The target is a DUF86 domain-containing protein from Candidatus Brocadiales.

Target sequence: MSRLRDKKDVLLESFKNDLDLQDIVLRNLQLAIQGCIDIGSHVISDEGWGIVGSLNEIFYLLQTKGVIKGGLAERMVSMVGFRNVLVHEYEDINLDIVYNIVHSHLKDIDEYLLAVVGYFKLE

Starting antibody Fv, numbered sequentially along each chain: VH: EVQLVQSGGGLVKPGGSLRLSCAASGITFSDFAVSWVRQAPGKGLEWVSVILPNGVTYYADSVKGRFTISRDNSKNTLYLQMNSLRAEDTAVYYCARLARGIIISPEDYYWGQGTLVTVSS VL: DIQMTQSPSSLSASVGDRVTITCRASQSVGSDLNWYQQKPGKAPKLLIYAADNLASGVPSRFSGSGSETEFTLTISSLHPDDFATYYCQQYDDFPWVTFGQGTKVEIK

The two are predicted to dock like this:
């Protein structure tokens, strides 16, 4: 996450012309999103809330159980969609959207992690 | 390319029933929350119902108990079974994946073309 | 339910005018708000998502702002193609979704 935040100040045109910066950003986004998926899977397993049939179902189940708010669940499902493009269709990446995620939506990952931590705190 | 083809509308008398269909290609309905939204003539948009990937359903109070949303995954088709129809149910009905969160491409949200349901004596 | 109230309900404007439409939520929706444009006989078209993000293919004269309970859609210089009805939509309490009542923008 901190490496992604360091890249927030780069202008869109500079980002589009810097292949090394693009690769750093995309790799770190993929890892961060995968981490969110893995955390969600572990929570569901540890709580015994059943078996999910898809990655998107993880976030809807967490919402249904009150771990995260419904709006956040939708935002995380969108992140899974982006992660799937990173894994399977790298050449189809829209750099404008990547730029927007870095500048406007990294907070969604932070909000998710805080919600999970907050749900399981005993205080 | 995402395509949604809606069917099943028409004229029906009060108390009657209709089933609306929304067949999709280019996306898999069972991966996402998908909704029905309606619009009465000259009026605004009204959310009607949603079905989640795990099959859980939710309804607006105005249709609860009368309408049933369902999905046939083998046909990639969304349905709305409408029973005990009333005049106020007259509207254009859209199937939709409503826009939210991050939009990666135009295919991340979509609306069908709309199907008119008229409930009249 | 979260109530979404748009103002004004309608307005008349000339090509080139700056147009501002507001949407107020009965409780905080964070940034979980979208704006749609709808022309007669057509399905709604997304303009703005997550309060202030321009959808692909939407002209830069459209912009969104606001958070929590108050949101604004702005058209900086109205074009003939912009005469339509505009809706806000929240999804913060998903699975519940609420639309504003709509704002009709007409030729003056």
């Amino acid at each position: 996450m901190s490496r992604l935040r360091d890249k927030k100040d780069v202008l869109l045109e500079s980002f589009k012309n810097d292949l090394d910066l693009q690769d750093i950003v995309l790799r770190n986004l993929q890892l961060a999103i995968q981490g969110c998926i893995d955390i969600g899977s572990h929570v569901i397993s540890d709580e015994g809330w059943g078996i999910v049939g898809s990655l998107n179902e993880i976030f809807y189940l967490l919402q249904t159980k009150g771990v995260i708010k419904g709006g956040l669940a939708e935002r995380m499902v969108s992140m899974v969609g982006f992660r799937n493009v990173l894994v399977h269709e790298y050449e189809d990446i829209n750099l404008d959207i990547v730029y927007n995620i870095v500048h406007s939506h990294l907070k969604d990952i932070d909000e998710y992690l805080l919600a999970v931590v907050g749900y399981f705190k005993l205080e | 390319e995402v395509q949604l083809v809606q069917s099943g509308g028409g004229l029906v008398k009060p108390g009657g029933s209709l089933r609306l269909s929304c067949a999709a290609s280019g996306i898999t309905f069972s991966d996402f929350a998908v909704s029905w939204v309606r619009q009465a003539p000259g009026k605004g948009l009204e959310w009607v119902s949603v079905i989640l990937p795990n099959g859980v359903t939710y309804y607006a109070d105005s249709v609860k108990g009368r309408f049933t949303i369902s999905r046939d995954n083998s046909k990639n088709t969304l349905y709305l079974q409408m029973n005990s129809l009333r005049a106020e149910d007259t509207a254009v009905y859209y199937c939709a994946r409503l826009a939210r969160g991050i939009i990666i491409s135009p295919e991340d949200y979509y609306w069908g073309q709309g199907t008119l349901v008229t409930v009249s004596s | 339910d979260i109530q979404m109230t748009q103002s004004p309900s309608s307005l008349s404007a000339s090509v080139g005018d700056r147009v501002t439409i507001t949407c107020r939520a009965s409780q905080s929706v964070g940034s979980d708000l979208n704006w749609y444009q709808q022309k007669p006989g057509k399905a709604p078209k997304l303009l703005i998502y997550a309060a202030d993000n321009l959808a692909s293919g939407v002209p830069s004269r459209f912009s969104g702002s606001g958070s929590e309970t108050e949101f604004t859609l702005t058209i900086s210089s109205l074009h003939p193609d912009d005469f339509a009805t505009y809706y806000c939509q929240q999804y913060d309490d998903f699975p519940w979704v609420t639309f504003g009542q709509g704002t009709k923008v007409e030729i003056k």

Every structure here is modelled, and every effect on binding is a computational judgement of the predicted interface, not a measurement.

Q: Heavy-chain D31, in CDR-H1, makes a backbone hydrogen bond to target N56. What does D31E do?

A: The mutation is predicted to be tolerated, and the starting design remains the incumbent. E31 keeps the same bond, which probably depends little on side-chain length.

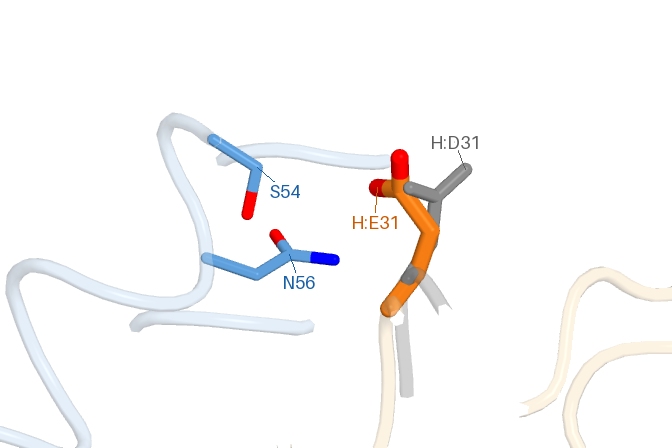
Heavy-chain D31E near target S54 and N56, with the old side chain gray, the new one orange and target residues blue. Only one of the repeated predictions is pictured each time, with dashes for its possible hydrogen bonds; some don't hold up in repeat predictions, and the text doesn't count them.

Q: Heavy-chain I102, in CDR-H3, lies against target S78, M79, I101 and H105 and makes a backbone hydrogen bond to S78. Light-chain S31, in CDR-L1, grazes target K107. How do I102T and S31W fare together?

A: The pair is expected to reduce affinity and is dropped. The antibody can no longer be placed reliably on the target, and this step alone cannot say which mutation is responsible.

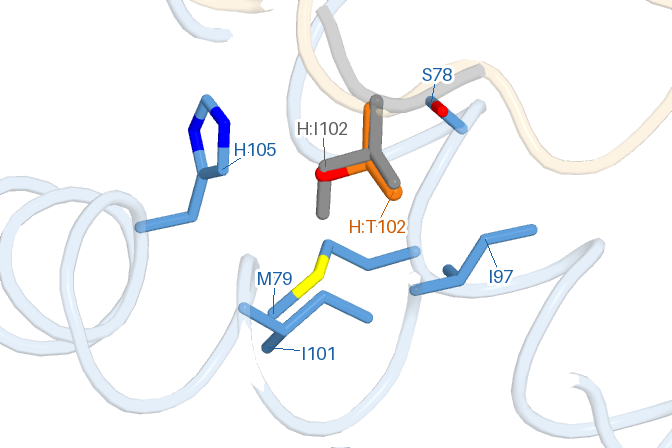
Heavy-chain I102T with target S78, M79, I97, I101 and H105.

Q: Nearby in CDR-H3, heavy-chain I104 rests against target G81 and F82. What if I104M is combined with heavy-chain I102N?

A: The modelled interaction gets weaker, and the binding arrangement becomes uncertain. A polar amide may suit the largely nonpolar patch around heavy-chain 102 poorly, but methionine could also contribute.

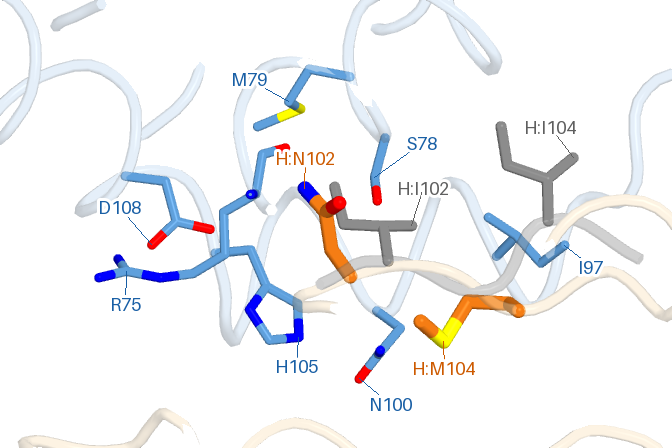
Heavy-chain I102N and I104M, with target residues including S78, M79, I97 and H105.

Q: Light-chain D32, in CDR-L1, forms a salt bridge with target R75. What follows from D32N?

A: It is predicted to be damaging, and no dependable complex emerges. Asparagine keeps roughly the shape of aspartate but lacks its charge, suggesting that the pairing with R75 matters.

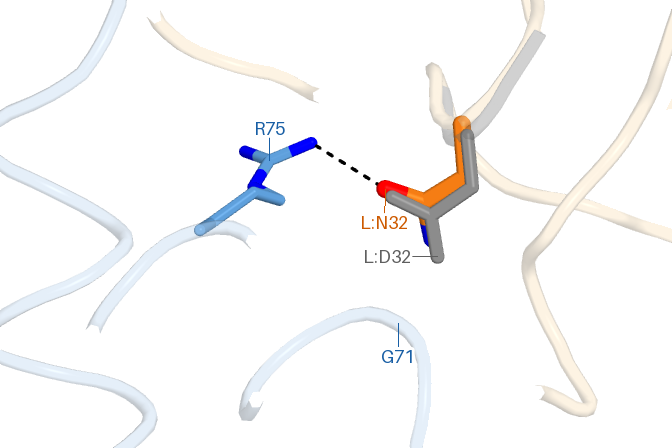
Light-chain D32N with target G71 and R75.

Q: What happens when heavy-chain I102, with its contacts to target S78, M79, I101 and H105, undergoes I102S alone?

A: Affinity is expected to fall, and the docking is again uncertain. Serine is small and polar, so it probably leaves that patch poorly covered.

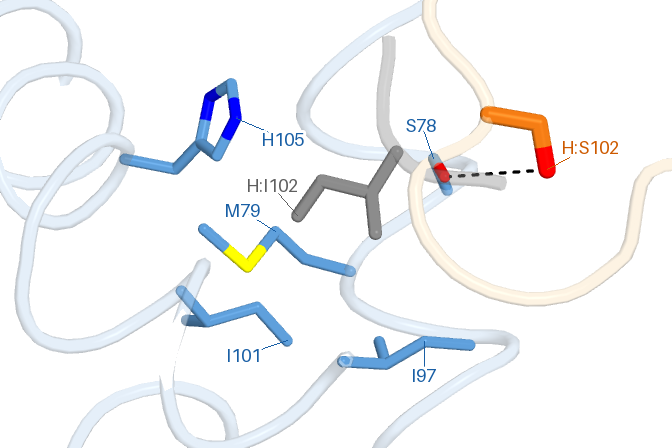
Heavy-chain I102S with target S78, M79, I97, I101 and H105.

Q: Threonine shares isoleucine's branching near the backbone. How does heavy-chain I102T do by itself at the same patch?

A: The modelled interaction weakens, with no reliable placement, so the starting design stays the incumbent. Branching apparently cannot substitute for nonpolar bulk. This mutation could account for the earlier loss alongside light-chain S31W.

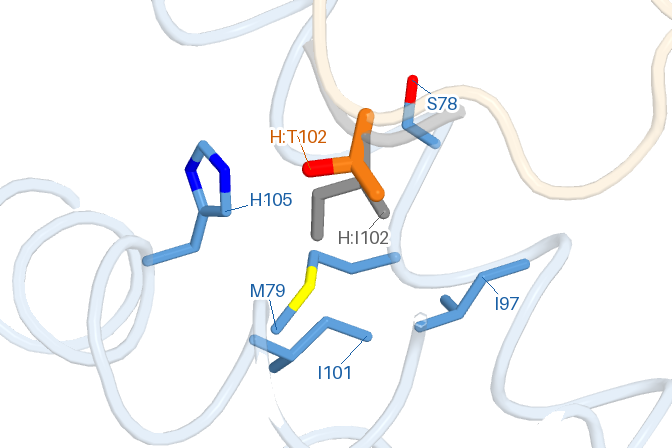
Heavy-chain I102T with target S78, M79, I97, I101 and H105.

Q: Heavy-chain L52, in CDR-H2, only brushes target Y60. What does L52Y bring?

A: It is predicted to be advantageous and is carried into a new incumbent. Y52 lies against target Y60, Q63 and T64 and hydrogen-bonds to Q63. A larger ring with a polar tip seems well suited to this partly aromatic, partly polar helix face.

Other contacts shift too. Heavy-chain F32 reaches target V77, while light-chain F94 gives up target Y60 and E74 and gains a backbone hydrogen bond to Q63.

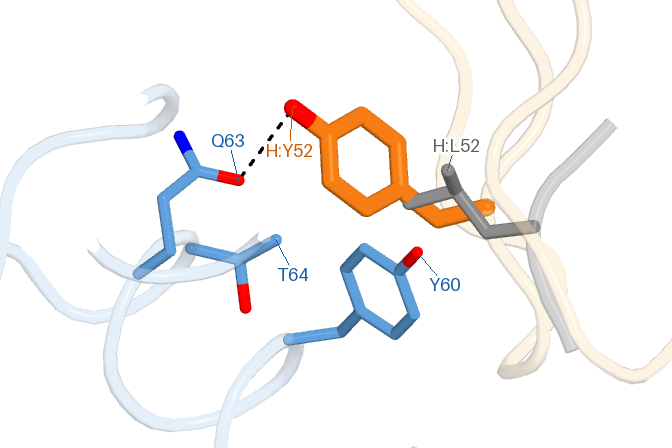
Heavy-chain L52Y with target Y60, Q63 and T64.

Q: Heavy-chain Y58, also in CDR-H2, has marginal contact with target T64. What is the effect of Y58M?

A: Predicted binding is about the same, and the incumbent stands. M58 has no persistent target contact, so the tyrosine was probably contributing little.

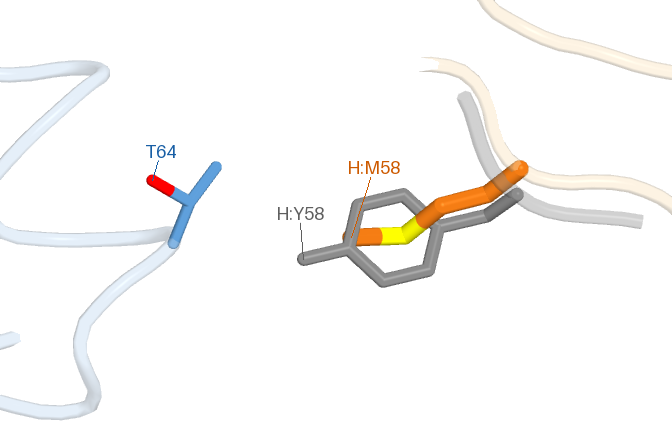
Heavy-chain Y58M beside target T64.

Q: In the incumbent, heavy-chain I102 rests against target H105. Light-chain D92, in CDR-L3, has a salt bridge to target K69, a loop residue, and a backbone-to-backbone hydrogen bond with target G71. What comes of I102N with D92E?

A: The modelled interaction gets much weaker, and the pair is discarded. No trustworthy binding arrangement remains. The result fits the other polar replacements of I102, although the longer acid at light-chain 92 may add to the loss.

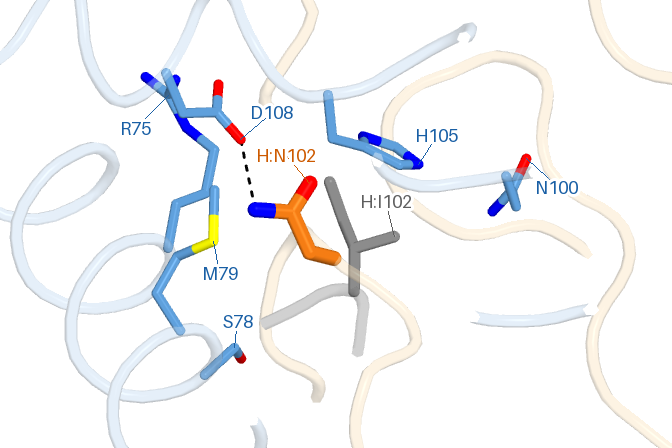
Heavy-chain I102N, with target residues including S78, M79 and H105.

Q: What if the charge facing target K69 is reversed by light-chain D92K?

A: The reversal is predicted to be tolerated, leaving the incumbent in place. K92 keeps the backbone bond to G71 but loses the salt bridge and sits near the like charge of target R75. Neighbouring light-chain D93 now pairs with K69, which may offset the cost.

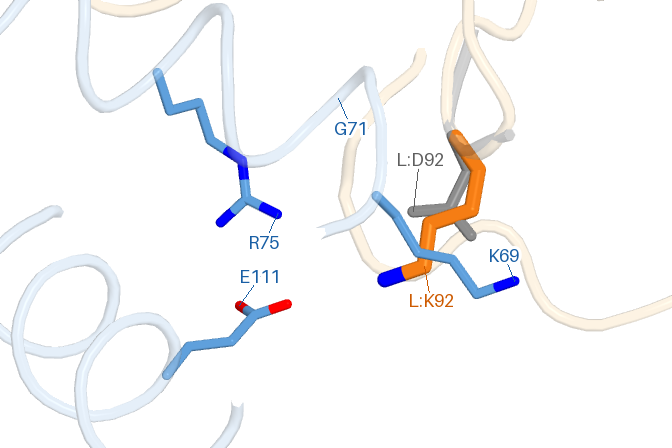
Light-chain D92K with target K69, G71, R75 and E111.

Q: Heavy-chain Y58F keeps the ring that skims target T64 and removes its hydroxyl. Does that matter?

A: Little change in affinity is expected, and the mutation is not kept. Like methionine, phenylalanine makes no lasting target contact, again suggesting a permissive position.

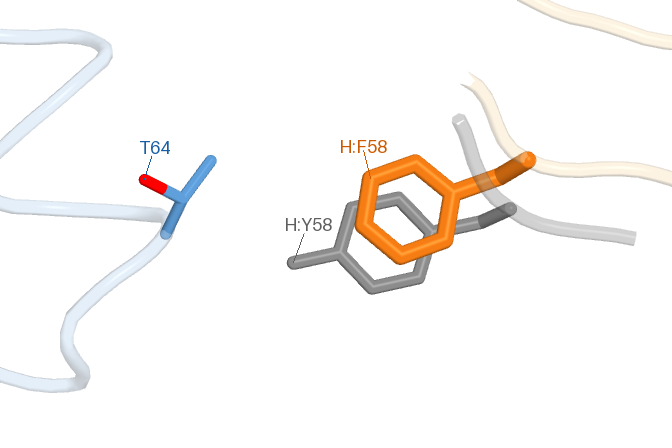
Heavy-chain Y58F beside target T64.

Q: In CDR-H3, heavy-chain I103 lightly contacts target I97, and I104 sits against target G81 and F82. How do I103L and I104D fare?

A: Together they are predicted to be damaging and are set aside. L103 settles against I97, but D104 has no stable target contact. Putting a charge at a nonpolar surface is the likelier cause, though neither mutation is tested alone.

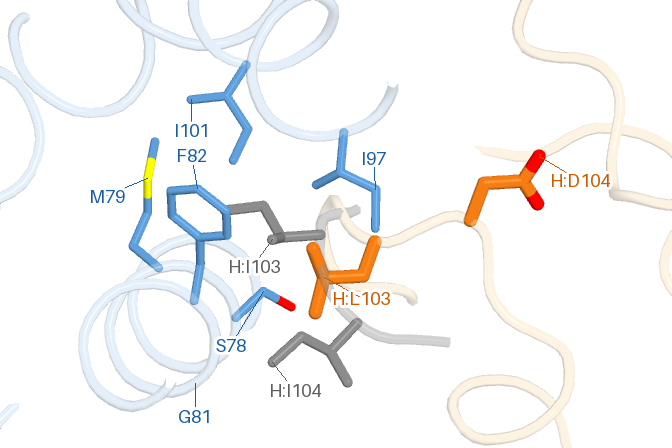
Heavy-chain I103L and I104D, with target residues including G81, F82 and I97.

Q: Heavy-chain R100, in CDR-H3, has a salt bridge to target E74 in the starting design but scarcely meets it in the incumbent. Light-chain S31 still grazes target K107. What do R100A and S31W do together?

A: They are expected to enhance affinity, and both join the incumbent. A100 fits against E74 and W31 against K107. Light-chain F94 regains E74, while light-chain Y91 loses target G71.

Tryptophan offers a broad face for lysine's long side chain, and alanine may relieve crowding from an underused arginine. The credit cannot be divided between them.

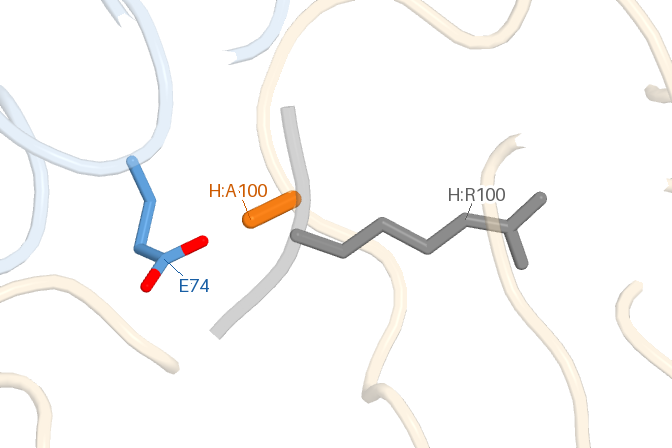
Heavy-chain R100A beside target E74.

Q: Light-chain W96, in CDR-L3, makes no consistent contact with the target. What does W96R do?

A: The modelled interaction gets stronger, and the mutation is adopted. R96 makes no consistent target contact either. Heavy-chain Y52 loses target T64, and light-chain F94 loses its backbone bond to target Q63. These contacts do not explain the gain.

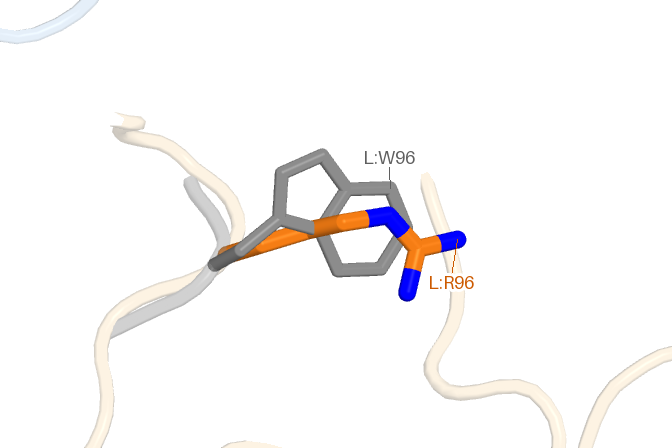
Light-chain W96R, with no target residue close enough to be drawn.

Q: Light-chain D92 still pairs with target K69 and bonds through its backbone to target G71. What is the result of D92L?

A: It is expected to reduce affinity, so D92 stays. Leucine preserves the backbone bond but loses the salt bridge. Unlike with D92K, no replacement bridge from light-chain D93 appears, which may explain the difference, although the incumbent has also changed since then.

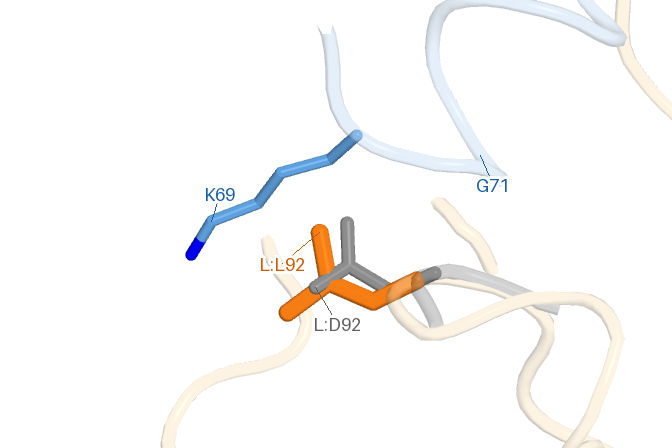
Light-chain D92L with target K69 and G71.

The best design carries heavy-chain L52Y and R100A with light-chain S31W and W96R. It is predicted to bind far better than the starting design, and its interface is modelled with confidence.

Final sequence: VH: EVQLVQSGGGLVKPGGSLRLSCAASGITFSDFAVSWVRQAPGKGLEWVSVIYPNGVTYYADSVKGRFTISRDNSKNTLYLQMNSLRAEDTAVYYCARLAAGIIISPEDYYWGQGTLVTVSS VL: DIQMTQSPSSLSASVGDRVTITCRASQSVGWDLNWYQQKPGKAPKLLIYAADNLASGVPSRFSGSGSETEFTLTISSLHPDDFATYYCQQYDDFPRVTFGQGTKVEIK

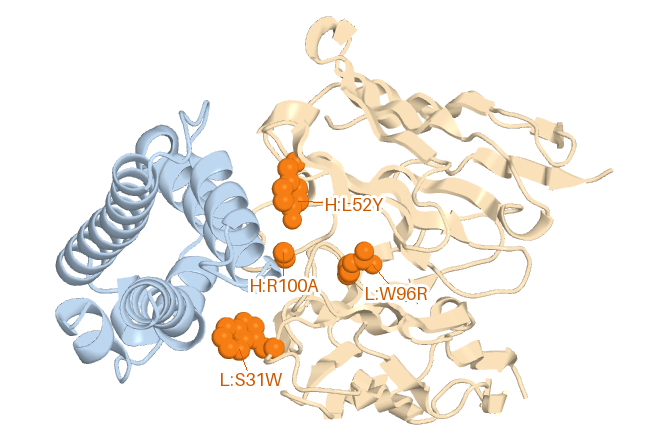
The final complex, with the target pale blue, the binder pale orange and side chains that differ from the start as orange spheres.

Against this mostly helical site, the predictions favor nonpolar bulk in CDR-H3: isoleucine at heavy-chain 102 for target M79, I101 and H105 and, less certainly, at heavy-chain 104 for target F82 and V85. They favor tyrosine at heavy-chain 52, covering target Y60 and hydrogen-bonding to Q63. Target R75 appears to want the acid at light-chain 32, and target K69 an acidic partner, supplied by light-chain D92 or possibly D93.

Alanine at heavy-chain 100 against target E74 and tryptophan at light-chain 31 against target K107 are favored as a pair. Arginine at light-chain 96 is favored for reasons that remain unclear. Heavy-chain 31 and 58 accept the replacements tried, although Y58 hydrogen-bonds to target T64 in the final model.

The predictions argue against polar residues at heavy-chain 102, neutralizing light-chain D32, leaving target K69 unpaired and, probably, placing an acid at heavy-chain 104.